A Minibinder on the Helical Face of a Phosphopantetheinyl Transferase

The target was a 4'-phosphopantetheinyl transferase family protein from Cytobacillus praedii; enzymes of this family attach the phosphopantetheine arm of coenzyme A to carrier proteins. The sequence used may be a single domain of it.

Target sequence: MMIERYKRSIISKLFVKIILEKYYKMNTKEINIVRDQYGKPFLTKQNMELNLYFNISHSGEWVVCAFSDCEIGIDIEKIDTYSPKIAKRFFSHNEYNTFLEKSGRERDRCFFDIWTLKESYVKALGKGLSVPFRSFSFSFNDNTITLRSDIEKSHWFFKQYEITSDYCLSLCARANDFPLNLKKIALSE

The starting design was a minibinder of 66 residues.

Starting design: MPRLSIRLYEDDDGIFIRIKIFNEDDPDDYEEYEIQLTEEEVKDFGESNLDDWDNPTLQRILKAIQ

Modelled complex:
Amino acid sequence: MMIERYKRSIISKLFVKIILEKYYKMNTKEINIVRDQYGKPFLTKQNMELNLYFNISHSGEWVVCAFSDCEIGIDIEKIDTYSPKIAKRFFSHNEYNTFLEKSGRERDRCFFDIWTLKESYVKALGKGLSVPFRSFSFSFNDNTITLRSDIEKSHWFFKQYEITSDYCLSLCARANDFPLNLKKIALSE
Amino acid sequence: MPRLSIRLYEDDDGIFIRIKIFNEDDPDDYEEYEIQLTEEEVKDFGESNLDDWDNPTLQRILKAIQ
């Protein structure tokens, strides 16, 4: 009972620390995690920002983390009940039409596919809530994810991963060099 | 294939963290660690900030997996 309240926090912190020590071979006594003005965490060494980016997300029984040499964002969502009003308010016109063309489970997945893409993008930008979700739009053609933005002119790359059929997972990165193996953590109930 | 697996669970014997650290390209070659926590350790670590690297529970876990 008590552990469910803290499970995600504990696992997220351990994930970051263990990856830095075991996979990147860093002396973590020399590494600090600092938050920018928008609350996004980044790594420093001797008060200088490292050229190593990470981003964390959790939903349901999963914590996911990505590390990269470039700006990244990651978002996972369990497919669950949602308000269709959120799609109408936050999706672009084209995204909302794509959503409406689907039904049942396929519509539910579409909602979270678009939502996790939008979240991963905003997290990669690192500008917090200042980026309106309607100011950019995703489209899907032949397994290609395309972003159009009124605000951001930089080119970004996107990939979606399937962990289980009950989750949507999206990654956004500055470079088209997606990790083949995302680090993932299974939470025990 | 996960490179790192961390589970927090509770059973009749207490509260545990189980950590599997996989060797590179072999999914069957991993080191596994199990660390028992008290309820106080769970709360203290769970409430700590992401940047609290001196947290005593965190340090105890890291020492156990060396």

Every structure described here was computed, and whether a swap raised, lowered or preserved binding was likewise a computational judgment, not a measurement.

The starting design lay mainly across the target's helices. From its first strand, Leu4, Ile6 and Leu8 reached a greasy stretch including the target's Ile3, Ile11, Leu14, Phe15, Ile18 and Ile19. Its first helix placed Val42 and Phe45 near Tyr6, Ile10 and Leu14. In the loop that followed, Ser48 hydrogen-bonded to Lys13, Leu50 sat against Lys13, Ile33 and Pro41, and Trp53 covered Lys17, Leu20, Thr28, Ile31 and Ile33. The second helix added Leu58, Ile61 and Ile65.

The first mutant carried three swaps: valine in place of Leu4, leucine in place of Ile15 and methionine in place of Ile65. Leu4 had rested on Phe15, Ile18 and Ile19, Ile15 on Ile3, and Ile65 on Ile18 and Lys22, with a backbone hydrogen bond to Lys22. What the trio did, basically, was reduce predicted binding, so the starting design remained the current lead. Val4 made only slight contacts, Leu15 kept Ile3, and Met65 kept Ile18 but lost Lys22. The shorter valine probably filled less space, though the three effects cannot be separated.

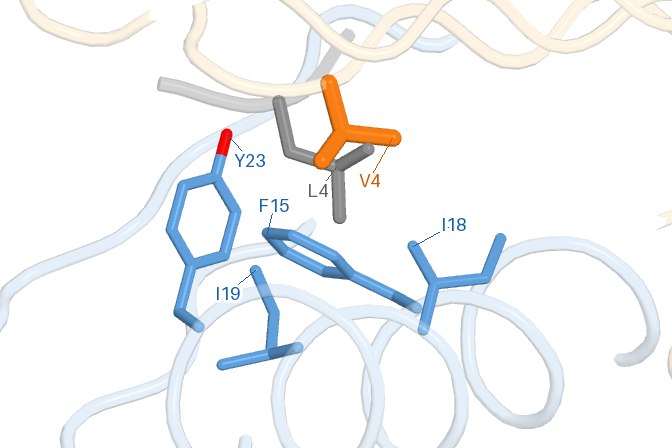
Close-up of valine in place of Leu4, with the old side chain in gray, the new one in orange and the target's Phe15, Ile18, Ile19 and Tyr23 in blue. Dashes in these pictures mark polar contacts in a single prediction; the discussion ignores those that don't recur across predictions.

The next mutant had glycine in place of Asp51, a loop residue lying against the target's Ile33. Carrying this swap, the binder was predicted to form a stronger interaction than the current lead, and it became the new lead. Gly51 only grazed Ile33, while nearby Leu50 gained contacts with Val16 and Phe54. A likely reason is that an acidic side chain no longer sat beside a greasy one.

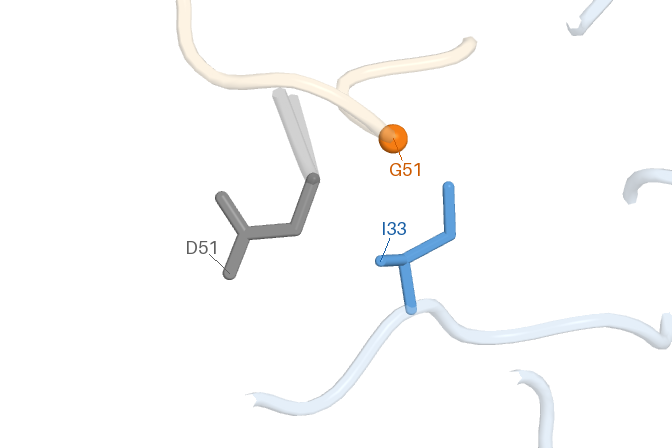
Close-up of glycine in place of Asp51, with the target's Ile33.

Aspartate in place of Arg3 came next. Arg3, in the loop before the first strand, lay along the target's Lys183. Given this swap, the model would expect diminished binding, and the lead stood. Asp3 formed a salt bridge with Lys183, and its backbone hydrogen-bonded to Tyr23. Those contacts look favorable and do not explain the loss.

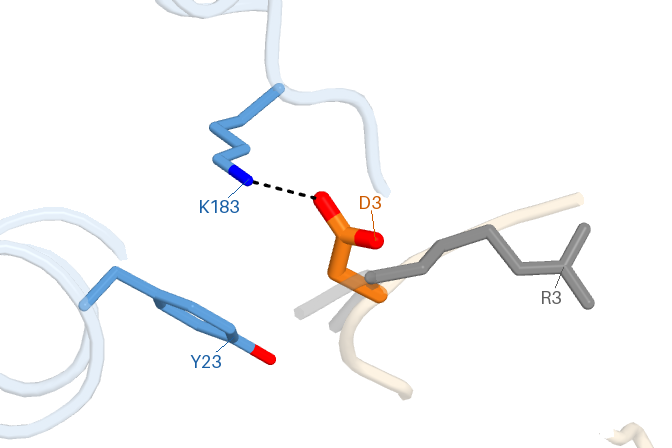
Close-up of aspartate in place of Arg3, with the target's Tyr23 and Lys183.

Another mutant had phenylalanine in place of Tyr9, a first-strand residue that only grazed the target's Ile3. I'd call the swap neutral for predicted binding; it was not carried forward. Phe9 made the same slight contact, so the lost hydroxyl probably had little to do with the target.

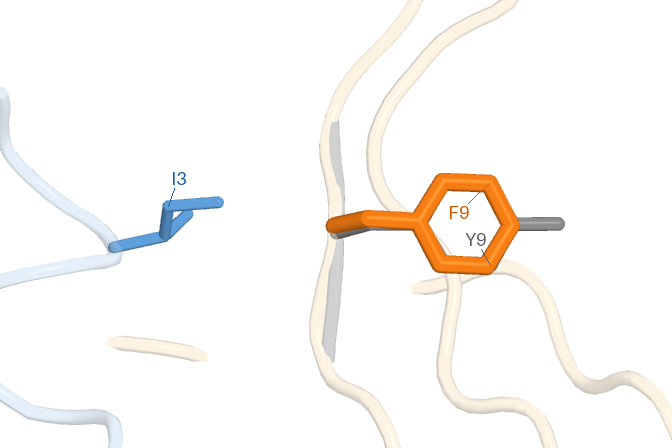
Close-up of phenylalanine in place of Tyr9, with the target's Ile3.

Three swaps then came together near the start of the binder: tyrosine in place of Met1, glycine in place of Arg7 and proline in place of Glu10. Met1 had lain against the target's Tyr23, the side chain of Arg7 had hydrogen-bonded to Ser188, and Glu10 had come only slightly near Ile3. The set was a large loss for predicted binding, and the lead was kept. Tyr1 moved to the edge of Asn181, Gly7 just reached Ile11, and Pro10 settled on Ile3. Glycine has no side chain to replace arginine's hydrogen bond, which may have contributed.

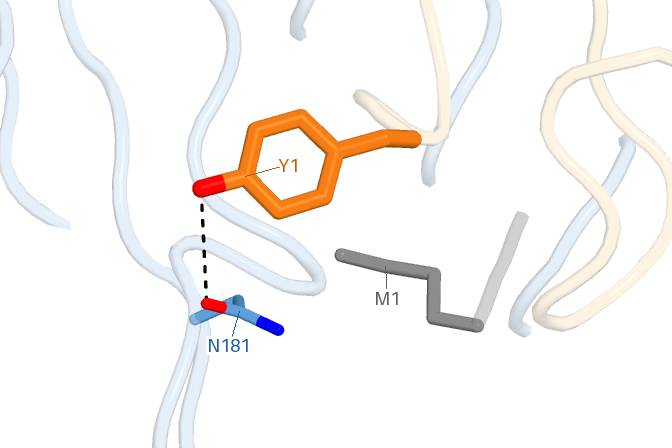
Close-up of tyrosine in place of Met1, with the old binder laid onto the new pose and the target's Asn181.

The following mutant returned to Arg3, now with methionine in its place. The arginine's contact was again with the target's Lys183. What this swap did, basically, was reduce predicted binding, and the lead was unchanged. Met3 lay against Tyr23 instead. Neither an acid nor a neutral side chain matched arginine here, and the contacts do not show why.

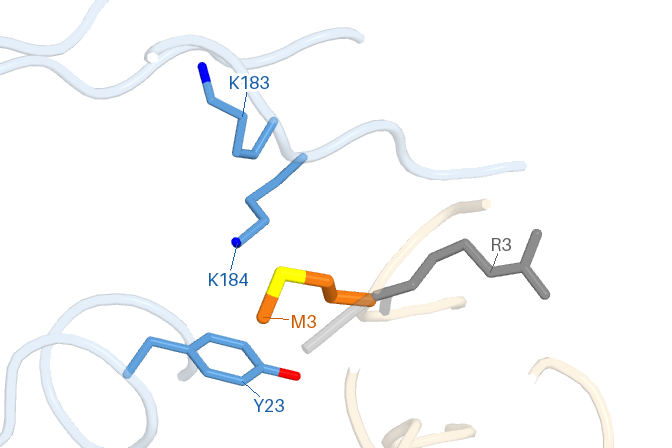
Close-up of methionine in place of Arg3, with the target's Tyr23, Lys183 and Lys184.

Next came leucine in place of Pro2, threonine in place of Glu39 and alanine in place of Ser48. Pro2 had only brushed the target's Tyr23, Glu39 had rested on Met2, and Ser48 had hydrogen-bonded to Lys13 through both backbone and side chain. Carrying these swaps, the binder was predicted to form a far weaker interaction than the current lead, which stayed in place. Leu2 found Lys22 and Thr39 kept Met2, but Ala48 kept only the backbone hydrogen bond, and Trp53 lost Leu20. The missing side-chain hydrogen bond may be part of the cause.

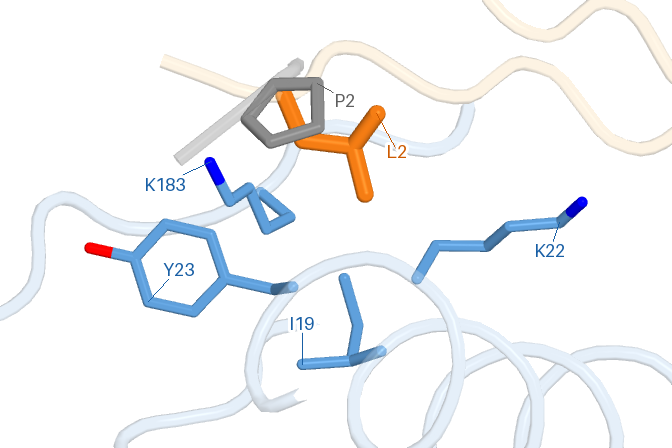
Close-up of leucine in place of Pro2, with the target's Ile19, Lys22, Tyr23 and Lys183.

Arginine in place of Leu8 was tried alone. Leu8, in the first strand, had lain against the target's Ile3 and Lys7. Given this swap, the model would expect severely diminished binding, and the lead held. The complex could not be placed reliably, so no new contacts can be described. Arginine probably suited the spot badly because it brought a positive charge to a greasy patch beside a lysine.

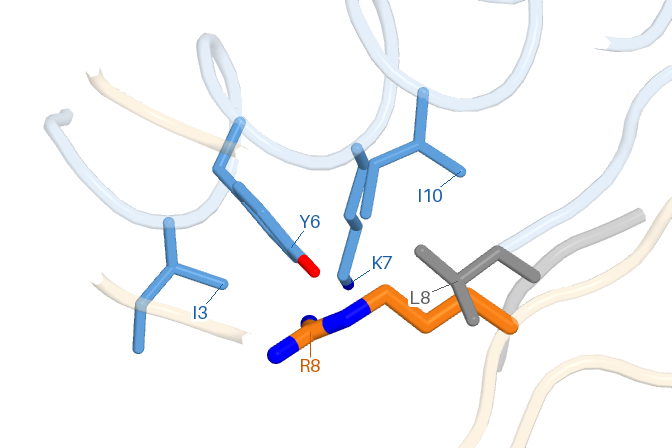
Close-up of arginine in place of Leu8, with the target's Ile3, Tyr6, Lys7 and Ile10.

The next mutant combined alanine in place of Gly51, isoleucine in place of Leu62 and proline in place of Ile65. Gly51 had grazed the target's Ile33, while Leu62 and Ile65, both in the second helix, had covered Lys17 and Ile18. I'd call the combination a heavy loser for predicted binding, and it was dropped. Ala51 rested on Ile33, Ile62 only skimmed Leu14 and Glu21, and Pro65 held no lasting contact. Proline fits poorly within helices, which may have mattered, but its share is unknown.

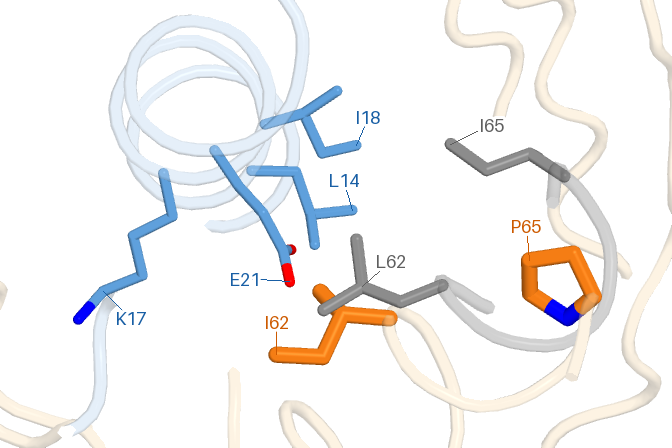
Close-up of isoleucine in place of Leu62 and proline in place of Ile65, with the target's Leu14, Lys17, Ile18 and Glu21.

Valine in place of Leu8, threonine in place of Lys43 and tyrosine in place of Asn49 followed. Leu8 had covered the target's Ile3 and Lys7, Lys43 had touched Met2 and Tyr6, and Asn49 had come only lightly near Lys13. The trio was predicted to be binding-neutral, and the lead was retained. Val8 kept both partners and added Ile11, Thr43 kept only Tyr6, and Tyr49 stayed at the margin. Valine is still greasy, which may be why position 8 tolerated it.

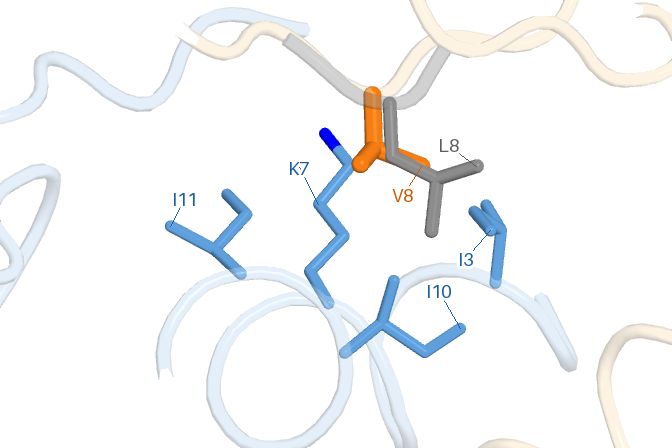
Close-up of valine in place of Leu8, with the target's Ile3, Lys7, Ile10 and Ile11.

Another mutant had glutamate in place of Arg3, methionine in place of Ile19 and phenylalanine in place of Trp53. Arg3 had lain along the target's Lys183, and Ile19 had lightly met Ile18. Trp53 had covered Lys17, Leu20, Thr28 and Ile33, its side chain hydrogen-bonding to the backbone of Thr28 and Ile31. What the set did, basically, was cut predicted binding sharply, so the lead stood. Glu3 and Met19 made slight contacts; Phe53 kept much of the greasy contact but lost Leu20 and both hydrogen bonds. Phenylalanine's ring cannot form such bonds, a plausible contributor.

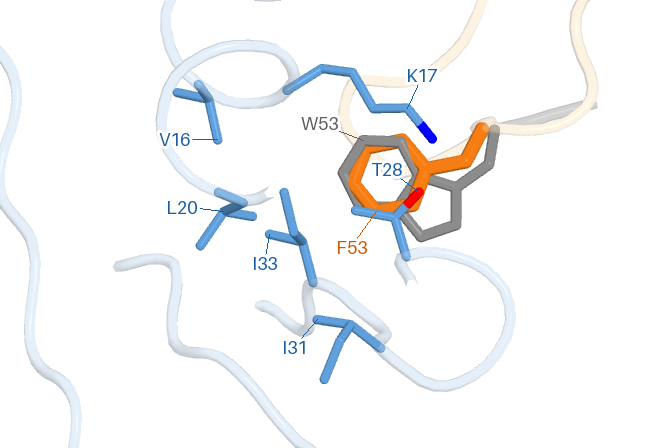
Close-up of phenylalanine in place of Trp53, with the target's Val16, Lys17, Leu20, Thr28, Ile31 and Ile33.

Tyrosine in place of Trp53 tested that position alone, against the same tryptophan contacts. Carrying this swap, the binder was predicted to form a far weaker interaction than the current lead, which was kept. Tyr53 still hydrogen-bonded to the backbone of Ile31 and gained Asn32, but it lost Leu20 and the bond to Thr28. The smaller side chain probably could not replace all that tryptophan supplied.

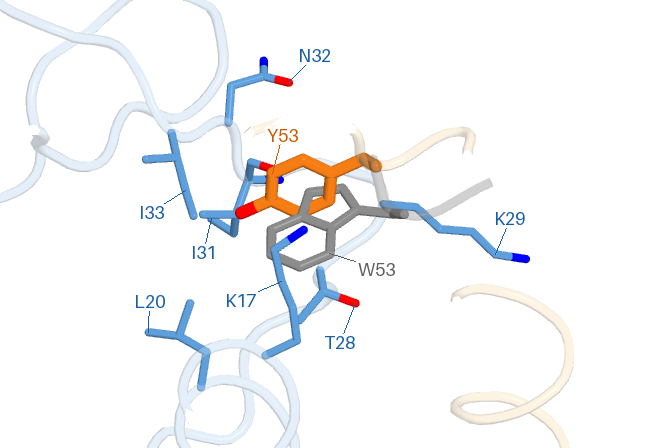
Close-up of tyrosine in place of Trp53, with the target's Lys17, Leu20, Thr28, Lys29, Ile31, Asn32 and Ile33.

Glutamate in place of Arg7, tyrosine in place of Glu47 and glutamate in place of Leu50 were then combined. Arg7 had hydrogen-bonded to the target's Ser188 and Glu47 to Tyr6, while Leu50 had nestled among Lys13, Val16, Ile33, Pro41 and Phe54. Given these swaps, the model would expect strongly diminished binding, and the lead remained. Glu7 met the like-charged Glu189, and Tyr47 kept Tyr6. Glu50 formed a salt bridge with Arg35 but lost its greasy partners, a probable part of the cost.

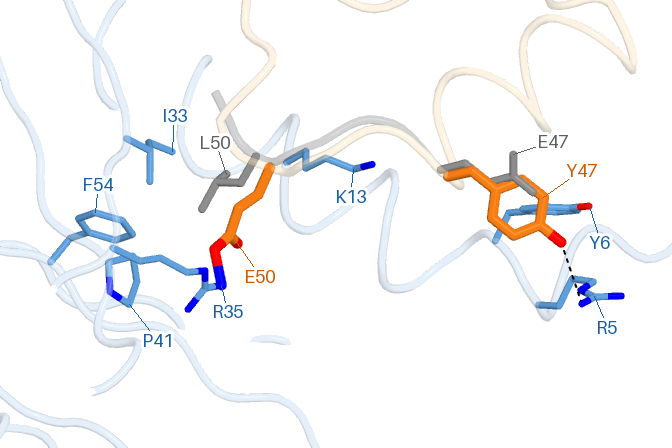
Close-up of glutamate in place of Leu50 and tyrosine in place of Glu47, with the target's Arg5, Tyr6, Lys13, Ile33, Arg35, Pro41 and Phe54.

The next mutant joined alanine in place of Gly46, glutamate in place of Asp54 and methionine in place of Leu62. Gly46, in the first helix, had offered backbone hydrogen bonds to the target's Ser9 and Lys13; Asp54 had no lasting contact, and Leu62 lay on Lys17. I'd call the combination a winner for predicted binding, and it became the new lead. Ala46 kept both hydrogen bonds and added contacts with Tyr6 and Ile10, Glu54 just reached Lys29, and Met62 added Ile18. The extra greasy contact probably helped, but no single swap can take the credit.

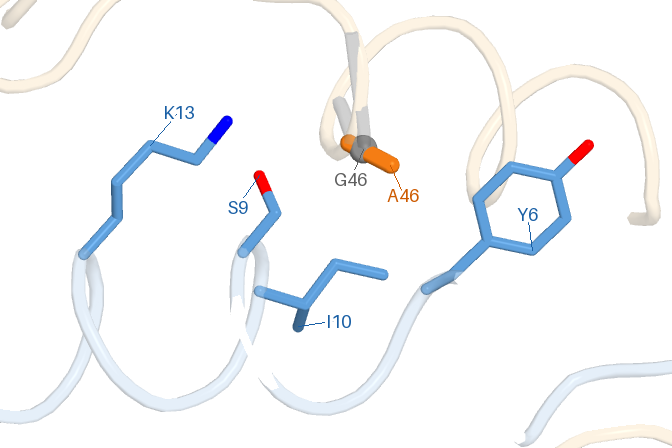
Close-up of alanine in place of Gly46, with the target's Tyr6, Ser9, Ile10 and Lys13.

On this new lead, aspartate in place of Pro2, leucine in place of Glu47 and valine in place of Leu58 were tried. Pro2 now lay against the target's Tyr23, Glu47 skimmed Lys13, and Leu58 covered Lys17. The trio was a large loss for predicted binding, and the lead survived it. Asp2 gave up Tyr23 for a faint contact with Lys183; Leu47 and Val58 kept their partners. Losing the contact with Tyr23 may have hurt, but the swaps were not separated.

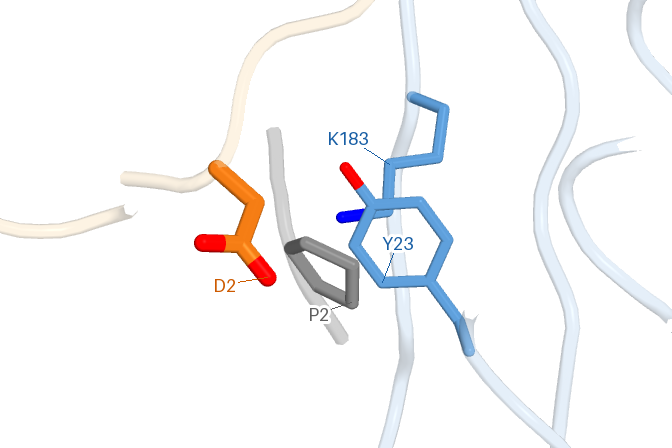
Close-up of aspartate in place of Pro2, with the target's Tyr23 and Lys183.

Lysine in place of Leu50 was tested alone, where leucine had the same five partners as before. What this swap did, basically, was cut predicted binding severely, and the lead was unchanged. Lys50 lost those contacts and lay close to Arg35, a like charge. Since glutamate had also fared badly here, in company, the shared problem may be a charged side chain replacing a greasy one.

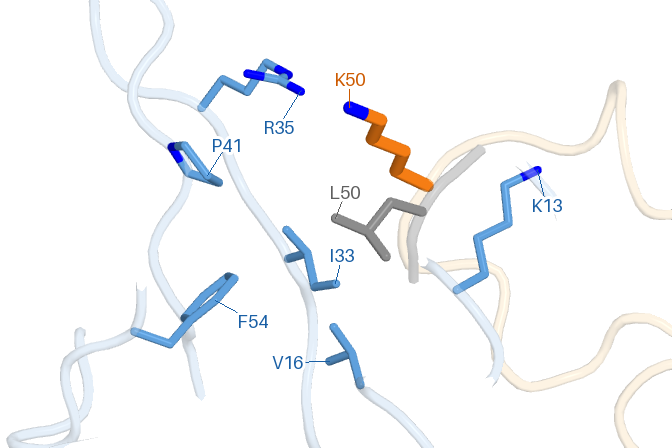
Close-up of lysine in place of Leu50, with the target's Lys13, Val16, Ile33, Arg35, Pro41 and Phe54.

Isoleucine in place of Leu8 was another single swap, at the residue lying on the target's Ile3 and Lys7. Carrying it, the binder was predicted to form an interaction matching that of the current lead, which was kept. Ile8 met Met2, Lys7, Ile10 and Ile11. Isoleucine is about as large and greasy as leucine, which probably explains the tie.

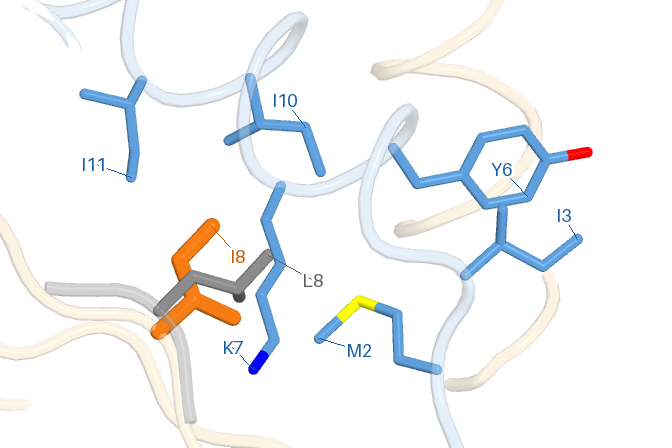
Close-up of isoleucine in place of Leu8, with the target's Met2, Ile3, Tyr6, Lys7, Ile10 and Ile11.

A further mutant had threonine in place of Pro2, tyrosine in place of Ile6 and glutamine in place of Met62. Pro2 had lain on the target's Tyr23, Ile6 on Ile11, Leu14 and Phe15, and Met62 on Lys17 and Ile18. Given these swaps, the model would expect drastically diminished binding, and the lead was kept. The complex could not be positioned dependably, so its contacts are unknown. Putting bulkier or more polar side chains among greasy partners may have been the trouble.

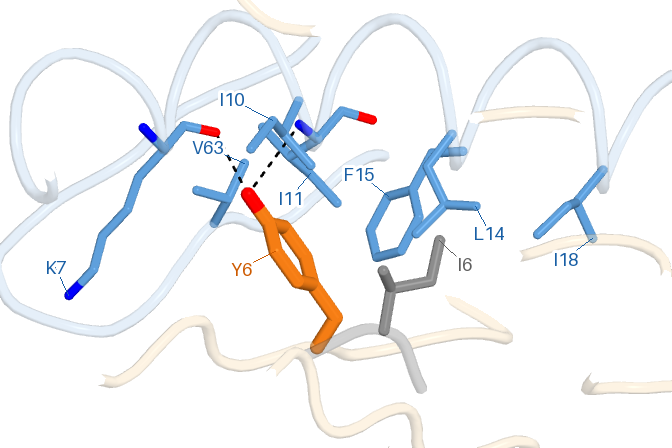
Close-up of tyrosine in place of Ile6, with the target's Lys7, Ile10, Ile11, Leu14, Phe15, Ile18 and Val63.

The best design overall was therefore the one with Ala46, Gly51, Glu54 and Met62, predicted to bind far better than the starting design.

Final design: MPRLSIRLYEDDDGIFIRIKIFNEDDPDDYEEYEIQLTEEEVKDFAESNLGDWENPTLQRIMKAIQ

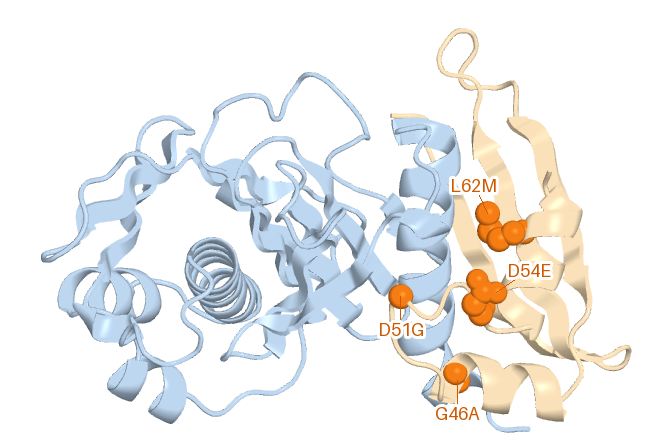
The whole final complex, with the target in pale blue, the binder in pale orange and the side chains that differ from the start as orange spheres.

For this target, the predictions favor a greasy strand laid over the helices, anchored by a large aromatic residue in the loop. Position 8 accepted leucine or isoleucine, and valine in company, but not arginine. Position 50 favored leucine over a charged residue, with lysine the clearer evidence. Position 53 favored tryptophan, which combines broad contact with two hydrogen bonds; tyrosine alone fell far short. Position 3 favored arginine over aspartate or methionine, for reasons the contacts leave open. Glycine suited position 51 better than aspartate. Other lessons are more tentative because the swaps came together: small alanine at 46 and flexible, greasy methionine at 62 look favorable, and it seems prudent to keep Ile6, the serine at 48 that hydrogen-bonds to Lys13, and a helix free of proline at 65. Above all, the predictions advise against placing charge where the target offers a greasy surface.